Designing a minibinder against a YpoC family protein

The target is a protein of the YpoC family, or possibly one domain of it.

Target sequence: MQLTIREGFKISPFYESDTVEIKAEQSYGERLRSVCFYYDITKECYPWKEPEAYLPPLFSVWKEAEKELMPLFRSRKTMQVTSNMIRMTALCIDALFWMNKKELIELNDLATQTDSLALKPANIKERLMFILTKPNSYHSFTQLRMLMQEIEKCYARSKLIQRK

The starting binder has 90 residues: MIDFDEIEEWADDLMDDPEEFLEFVKEDDDDDIDDDEVKEELEEMHAFDVKLLYKLFEEYDDGDEELEELFEEFMETYENRYAKLYEKFK

Co-folded model of the target and the binder:
């Protein structure tokens, strides 16, 4: 089926075209792995309103992707990683926004948007920009792994602060 | 969001990266990995890490002399760990 990419999401390296072909039926995890910003674009559901339901499976999707990427980076077959790294960076950005219960409406000025979030890893702007500029660099993979760990830790801490 | 104990833990995680990288390079190759290319990649990691650490400490810098001294000692330790990695290329 075709997914229409509205102007706010038509930003390199994520999307260059007005439409993309996607599979008609996919699970939540399959969408996260294959389609950058699927829920932000389609609003099929609203994960930012229910992060407790959507973030734990998102972290599981990342851990599966990490297991696939690790041997490619360790064997220095880094030409095969670019599209997966871009998709997992989109997943990371979704996790960051949904942890803050905030909808990602557009990708314009993403660096400033992430810097304005209340809950975020240190140096988020510089780290995301490095990854998106050099997605097949081993150092970008290290940074993405660290970001995902920091987001998961930050999310767990935020739940403790909100305890009854 | 980050206190000083977390900065130390974060910096230790960063240092694992170049150490792990050098292990991969050794395991992969009985032959001709260009030491200059490996060194350049290590230098890129080093420069980026130092940039991130200084920006992080800048967020905590309130003019407190004791905190600034802790940061300087921390950076000296961090630079010494990199210096050990560079000894491979001498």
């Amino acid at each position: 089926m075709q997914l229409t990419i509205r102007e706010g999401f038509k930003i390199s390296p994520f999307y260059e075209s007005d439409t993309v072909e996607i599979k008609a039926e996919q699970s939540y995890g399959e969408r996260l792995r294959s389609v950058c910003f699927y829920y932000d674009i389609t609003k099929e559901c609203y994960p930012w309103k229910e992060p407790e339901a959507y973030l734990p499976p998102l972290f599981s999707v990342w851990k599966e992707a990490e297991k696939e990427l690790m041997p490619l980076f360790r064997s220095r077959k880094t030409m095969q990683v670019t599209s997966n790294m871009i998709r997992m960076t989109a997943l990371c950005i979704d996790a960051l926004f949904w942890m803050n219960k905030k909808e990602l409406i557009e990708l314009n000025d993403l660096a400033t948007q992430t810097d304005s979030l209340a809950l975020k890893p240190a140096n988020i702007k510089e780290r995301l920009m490095f990854i998106l500029t050099k997605p097949n660099s081993y150092h970008s993979f290290t940074q993405l792994r660290m970001l995902m760990q920091e987001i998961e830790k930050c999310y767990a801490r935020s739940k403790l602060i909100q305890r009854k | 969001m980050i206190d000083f104990d977390e900065i130390e833990e974060w910096a230790d995680d960063l240092m694992d990266d170049p150490e792990e990288f050098l292990e991969f390079v050794k395991e992969d190759d009985d032959d001709d990995i260009d030491d200059d290319e490996v060194k350049e990649e290590l230098e890129e990691m080093h420069a980026f890490d130092v940039k991130l650490l200084y920006k992080l400490f800048e967020e905590y810098d309130d003019g407190d002399e004791e905190l600034e001294e802790l940061f300087e000692e921390f950076m000296e330790t961090y630079e010494n760990r990199y210096a050990k990695l560079y000894e491979k290329f001498k």

The site is largely helical. It combines the target's hydrophobic F130, Y138 and M146 with polar N123, H139 and T142 and charged R74, E126, R127, K134 and R145. The binder meets it with its first and second helices. All structures here are predicted, and every verdict on binding is computed from them rather than measured. Each mutant is made from, and compared with, the baseline, meaning the best design so far.

The first mutant changes D to R at position 49, in the binder's second helix, where the aspartate hydrogen-bonds to target H139. The change is predicted to render the binder less potent, and the starting design remains the baseline. No reliable placement on the target emerges. A long, positive arginine is probably a poor substitute for a short hydrogen-bond acceptor beside this histidine.

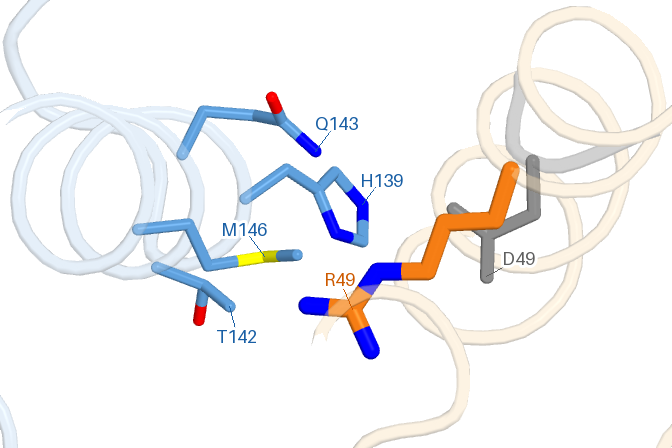
D to R at position 49 near target H139 and T142, with the old side chain gray, the new one orange and target residues blue. These views use one predicted model apiece and draw its polar contacts as dashes; the discussion ignores those that don't recur across predictions.

The next mutant alters the first helix: W to F at position 10, F to Y at position 21 and F to M at position 24. W10 rests against target R127 and M146 and hydrogen-bonds to target E150. Both phenylalanines touch target Y138, and F24 also reaches target R74. Together the changes make for a better binder in the prediction, and all three enter the baseline. The new residues keep the same packing partners, although F10 cannot form the hydrogen bond. Elsewhere, binder D13 meets target M146, while binder E20 and E27 form salt bridges with target R145 and R74, respectively. The helix may sit more snugly, but no single change can be credited.

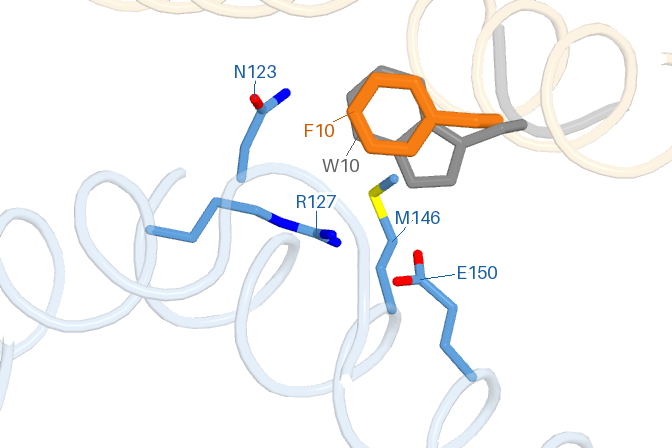
W to F at position 10, with target N123, R127, M146 and E150.

In the second helix, E to M at position 41 is paired with L to M at position 56. E41 hydrogen-bonds to target S137, and L56 only grazes target A122 and N123. For this mutant the predicted strength of binding grows, and both changes are carried forward. M41 gives up the hydrogen bond and brushes target S137, Y138 and H139. M56 settles against target A122, and binder M45 gains contact with target Y138. The added nonpolar contact may outweigh the lost bond, though the two changes are not tested apart.

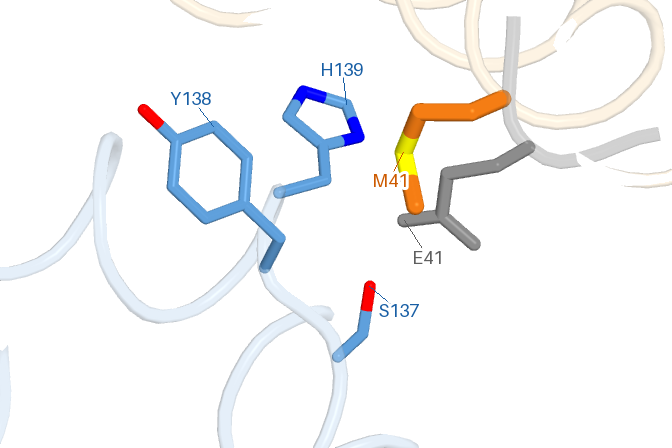
E to M at position 41, with target S137, Y138 and H139.

Next comes E to S at position 44, where the second-helix glutamate lies against target F130 and forms a salt bridge with target K134. The modelled interface is much less stable, so the change is dropped. The binder has no well-defined position on the target. Serine is short and uncharged, and presumably can neither cover the ring nor pair with the lysine.

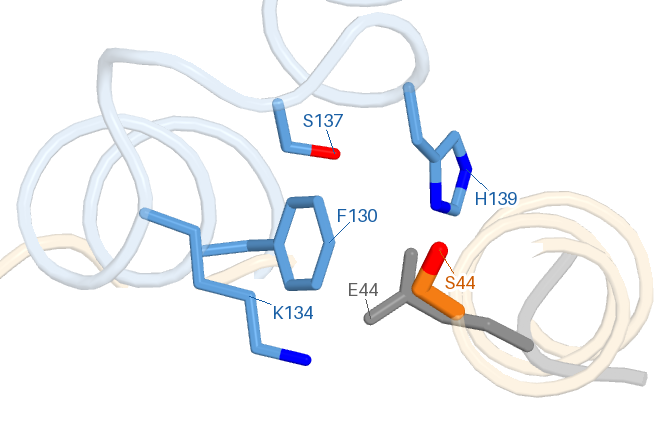
E to S at position 44, with target F130, K134, S137 and H139.

Another mutant combines Y to W at position 21 with D to K at position 34. Y21 leans on target Y138, whereas D34, in a loop, has no lasting contact with the target. The complex is likely far looser than with the baseline, by prediction, and neither change is kept. Its arrangement is uncertain. Tryptophan may be too bulky for a place that accepts phenylalanine and tyrosine, but the charge reversal could also contribute.

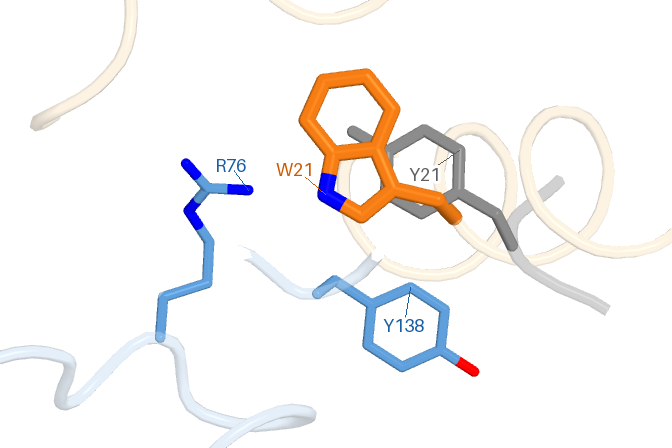
Y to W at position 21, with target R76 and Y138.

E to F at position 44 is then tried with K to R at position 51. E44 contacts target F130 and K134, while K51, also in the second helix, just brushes target E126. The complex is expected to form far less readily, and the baseline stands. No dependable binding mode appears. Phenylalanine might seem a good partner for target F130, but like serine it cannot form the salt bridge. The arginine's share is unknown.

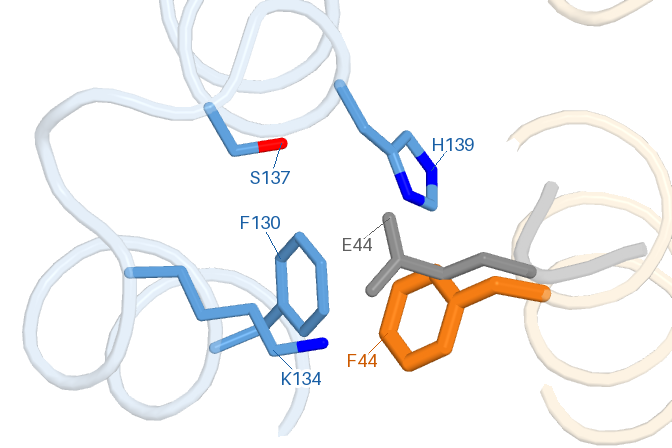
E to F at position 44, with target F130, K134, S137 and H139.

The following mutant has E to L at position 9, M to G at position 24 and M to Q at position 45. In the first helix, E9 forms a salt bridge with target K153, and M24 touches target R74 and Y138. In the second, M45 rests on target Y138 and H139. These changes render the binder much less potent in the model and are discarded. The docking becomes unclear. Losing a charge pair, putting glycine in a helix and making a hydrophobic contact polar could each be costly.

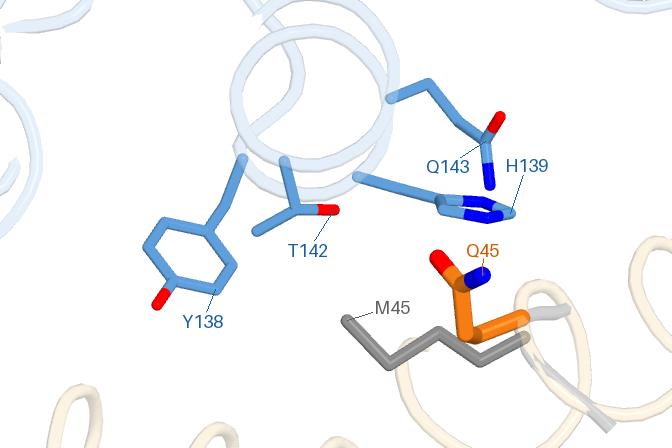
M to Q at position 45, with target Y138, H139, T142 and Q143.

M to L at position 24 is tested alone, replacing the methionine that spans target R74 and Y138. It makes for a far worse predicted binder, so methionine stays. L24 still touches target Y138 but no longer R74, and the distant contact between binder M56 and target A122 disappears too. Phenylalanine and methionine both reach the arginine, which suggests that the shorter, branched leucine falls short and lets the binder shift. Similar hydrophobicity does not guarantee a similar fit.

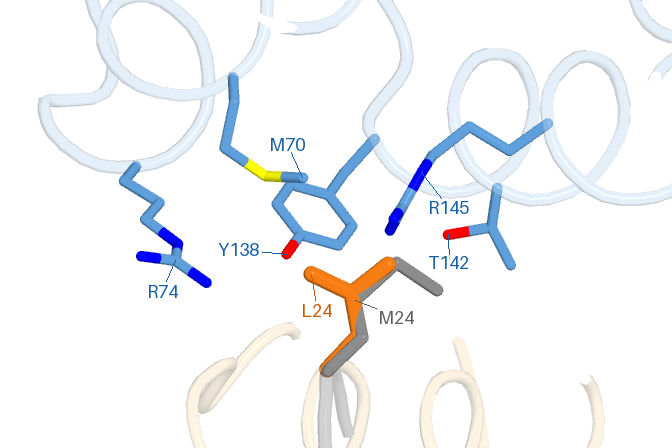
M to L at position 24, with target R74, Y138 and nearby residues.

The next combination is L to F at position 14, D to K at position 17 and K to Q at position 51. In the first helix, L14 sits against target M146, and D17 touches and hydrogen-bonds to target T142. K51 lightly contacts target E126. The computed strength of binding shrinks sharply, and none of the changes is retained. No clear structure of the complex results. The ring may crowd target M146, or the lysine may be repelled by target R145, but the effects cannot be separated.

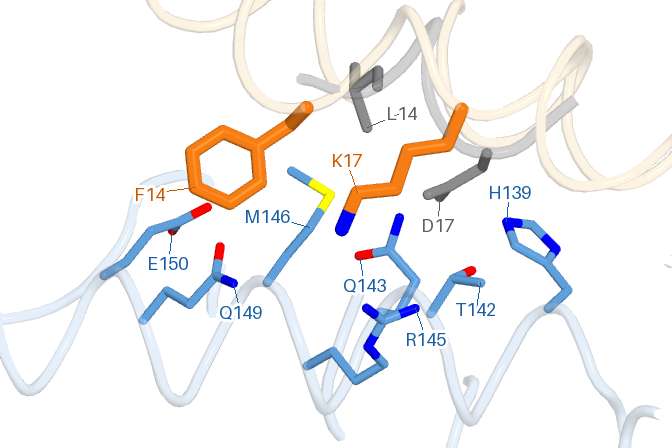
D to K at position 17 and L to F at position 14, with target T142, R145, M146 and their neighbors.

L to Y at position 14 changes only the leucine that meets target M146. The predicted interface is far less stable, and leucine is kept. The binder cannot be placed with any certainty. Both aromatic residues tried here appear in much poorer mutants, so the space beside the methionine probably suits a compact aliphatic side chain.

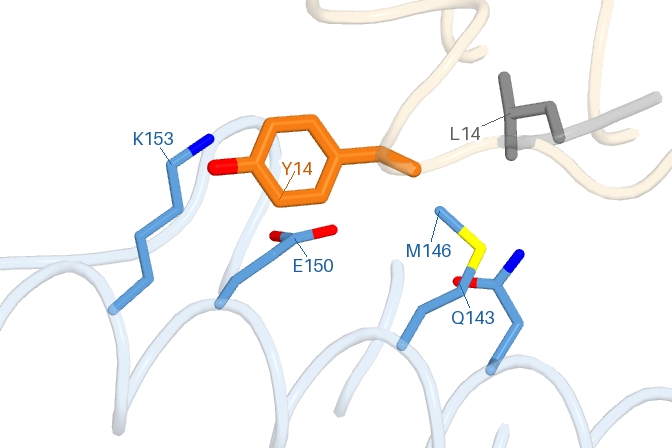
L to Y at position 14, with target Q143, M146, E150 and K153.

E to N at position 20 comes with M to R at position 41. E20, in the first helix, hydrogen-bonds to target Y138 and forms a salt bridge with target R145, while M41 skims target S137, Y138 and H139. The complex is predicted to be much looser than with the baseline, which is left as it is. How the partners meet is unresolved. Both changes make the binder more positive near a surface bearing lysine and arginine, and either may be responsible.

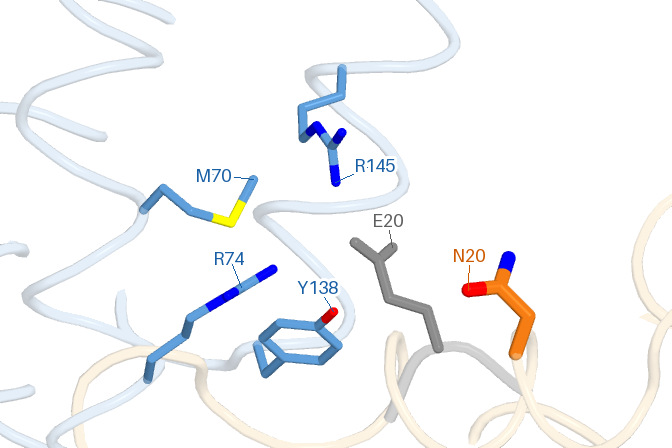
E to N at position 20, with target M70, R74, Y138 and R145.

D to N at position 17 replaces the aspartate that touches and hydrogen-bonds to target T142. The complex is expected to form far more readily, and this mutant becomes the baseline. N17 still lies against the threonine, but without the hydrogen bond, so its contacts do not explain the gain. One possibility is that a neutral amide is easier to bury than a carboxylate of nearly the same shape.

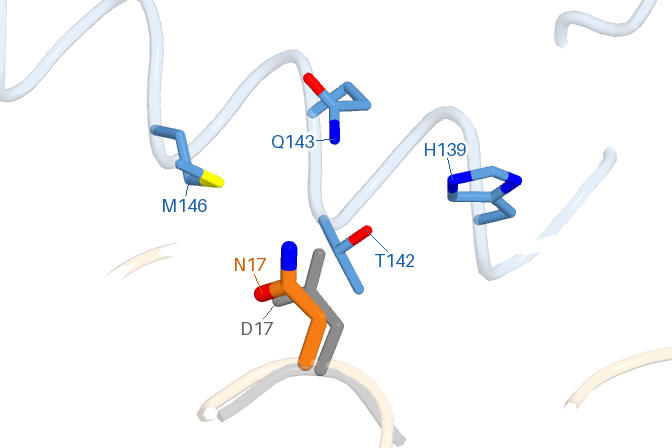
D to N at position 17, with target H139, T142, Q143 and M146.

The next mutant carries D to T at position 34 in the loop, Y to A at position 60 in the second helix and E to K at position 69 in the third. None of the old residues touches the target consistently. The changes render the binder neither more nor less potent in the prediction, and they are not adopted. The new residues also stay clear of the target, which probably explains the tolerance.

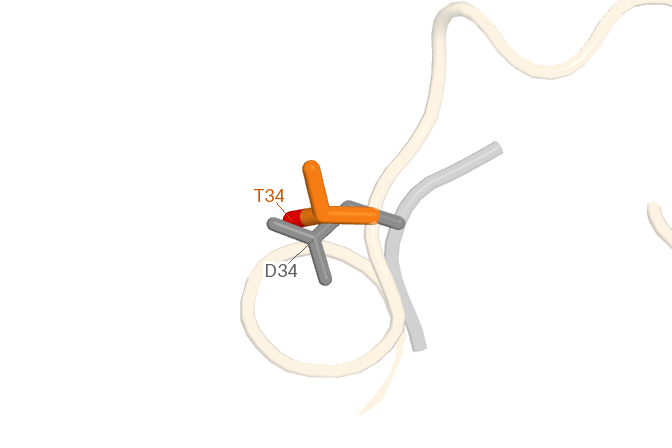
D to T at position 34, with no target residue close enough to be drawn.

E to S at position 44 is now joined by K to E at position 84. In the current baseline, E44 hydrogen-bonds to target H139 as well as contacting target F130 and K134. K84, in the third helix, has no regular target partner. The pair makes for a much worse binder by computation and is set aside. The model finds no convincing fit, and the loss of the glutamate's contacts is the likelier cause.

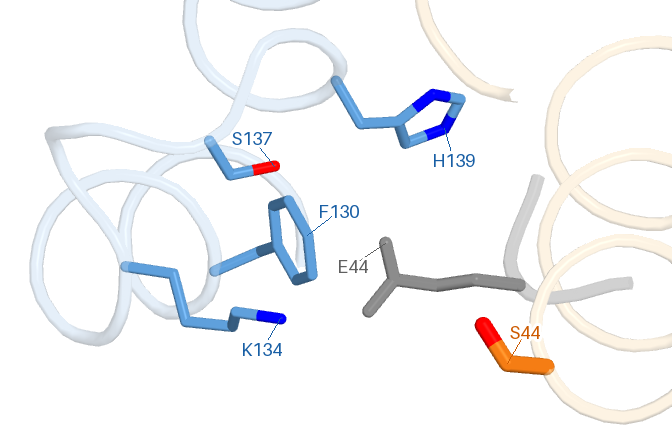
E to S at position 44, with target F130, K134, S137 and H139.

E to S at position 44 is also made alone on this baseline, replacing the same partner of target F130, K134 and H139. Predicted binding strength shrinks greatly, and glutamate remains. The binder again lacks a settled position. Serine is thus enough to cause the loss without the change at position 84, and N17 does not compensate for it.

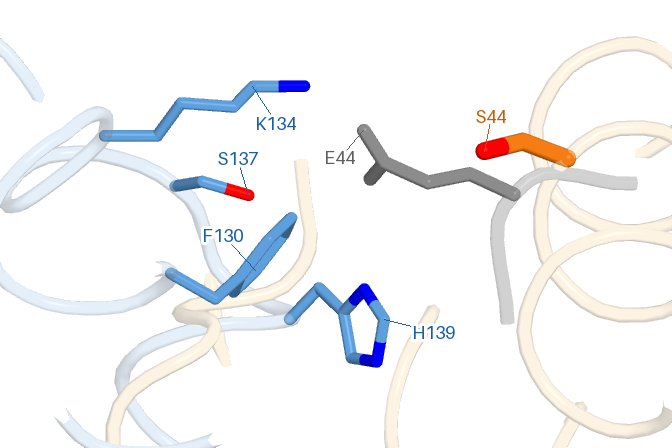
The single change E to S at position 44, with target F130, K134, S137 and H139.

A further mutant has D to Q at position 13, E to S at position 44 and T to K at position 77. D13, in the first helix, now only grazes target M146. E44 meets target F130, K134 and H139, and T77, in the third helix, makes no steady contact. The interface is much less stable as modelled, and the baseline holds. The binding geometry is undefined. Serine alone would account for this, so little is learned about the other changes.

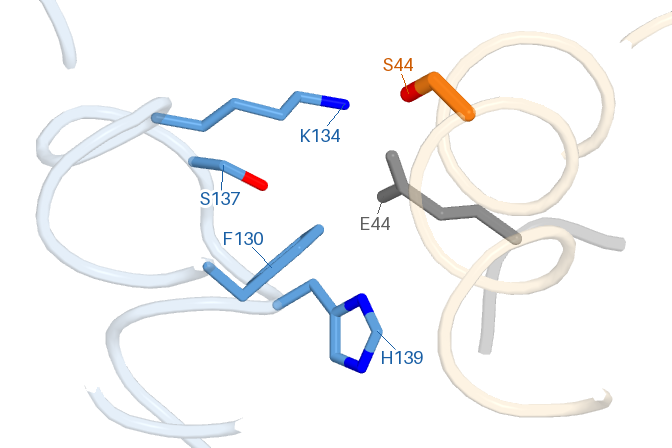
E to S at position 44, shown beside target F130, K134, S137 and H139.

D to T at position 3 is paired with K to F at position 51. D3, early in the first helix, has no stable target contact, and K51 is in marginal contact with target E126. The predicted complex is far looser than with the baseline, so both changes are rejected. No trustworthy arrangement is found, and such sparse contacts hardly explain the loss. Lysine may help by attracting the glutamate from a distance, but position 51 is never changed alone.

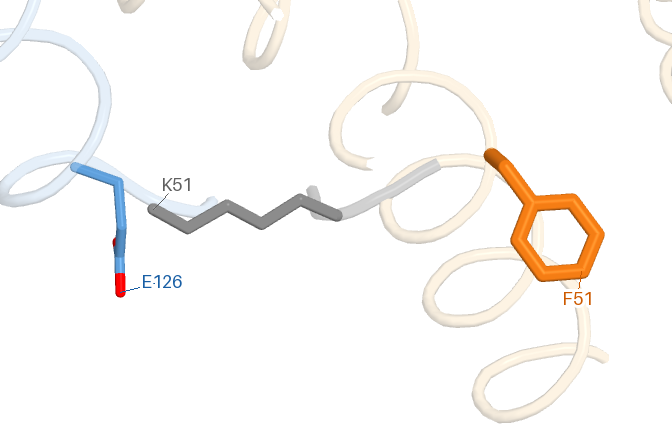
K to F at position 51, with target E126.

F to N at position 10 is combined with K to Y at position 55. F10 lies against target R127 and M146, while K55, in the second helix, touches target E126 and forms a salt bridge with it. The complex is predicted to form much less readily, and neither change is carried forward. The binder's placement is in doubt. Asparagine lacks the ring's broad nonpolar face and tyrosine lacks the charge, so either could be at fault.

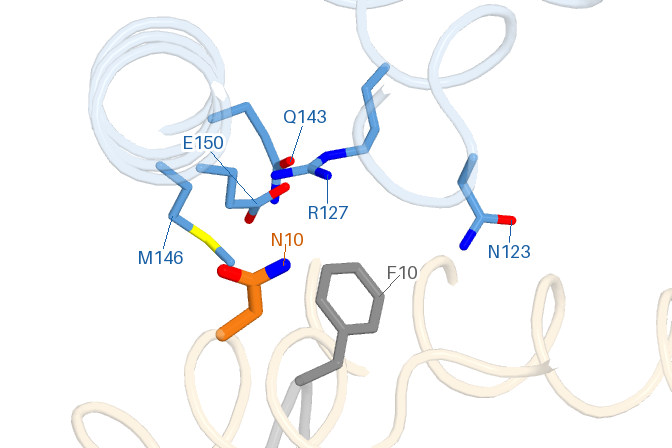
F to N at position 10, with target N123, R127, M146 and E150.

The best design overall is the baseline reached with D to N at position 17. It carries F10, N17, Y21, M24, M41 and M56, and is predicted to bind far better than the start, with a confidently modelled interface.

Final sequence: MIDFDEIEEFADDLMDNPEEYLEMVKEDDDDDIDDDEVKEMLEEMHAFDVKLLYKMFEEYDDGDEELEELFEEFMETYENRYAKLYEKFK

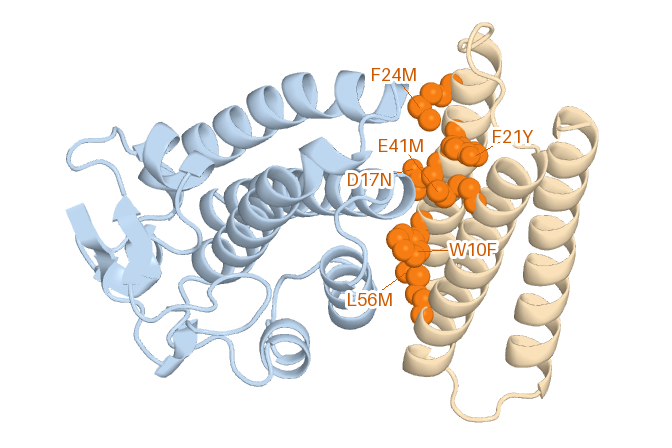
The whole final complex, with the target pale blue, the binder pale orange and side chains that differ from the start as orange spheres.

For this target, the predictions favor two helices with closely fitted hydrophobic side chains, flanked by complementary charges. On the binder's first helix, they favor an aromatic residue at position 10 against target R127 and M146, leucine at 14 against M146, neutral asparagine at 17 against T142, tyrosine at 21 against Y138, and methionine at 24 reaching both Y138 and R74. In the loop, binder I33 touches target R76. On the second helix, methionines at 41 and 45 cover target H139, the latter also Y138, and another at 56 meets target A122. Binder F48 and L52 are never varied, but between them they contact target N123, R127, F130, H139 and Q143.

Among the charges, glutamate at binder position 44, paired with target K134, has the strongest support. Binder E20 with target R145 and binder K55 with target E126 also look worth preserving, though they are changed only in combinations. The predictions argue against serine at binder position 44, tyrosine at 14, leucine at 24 and arginine at 49, each of which lowers computed binding on its own.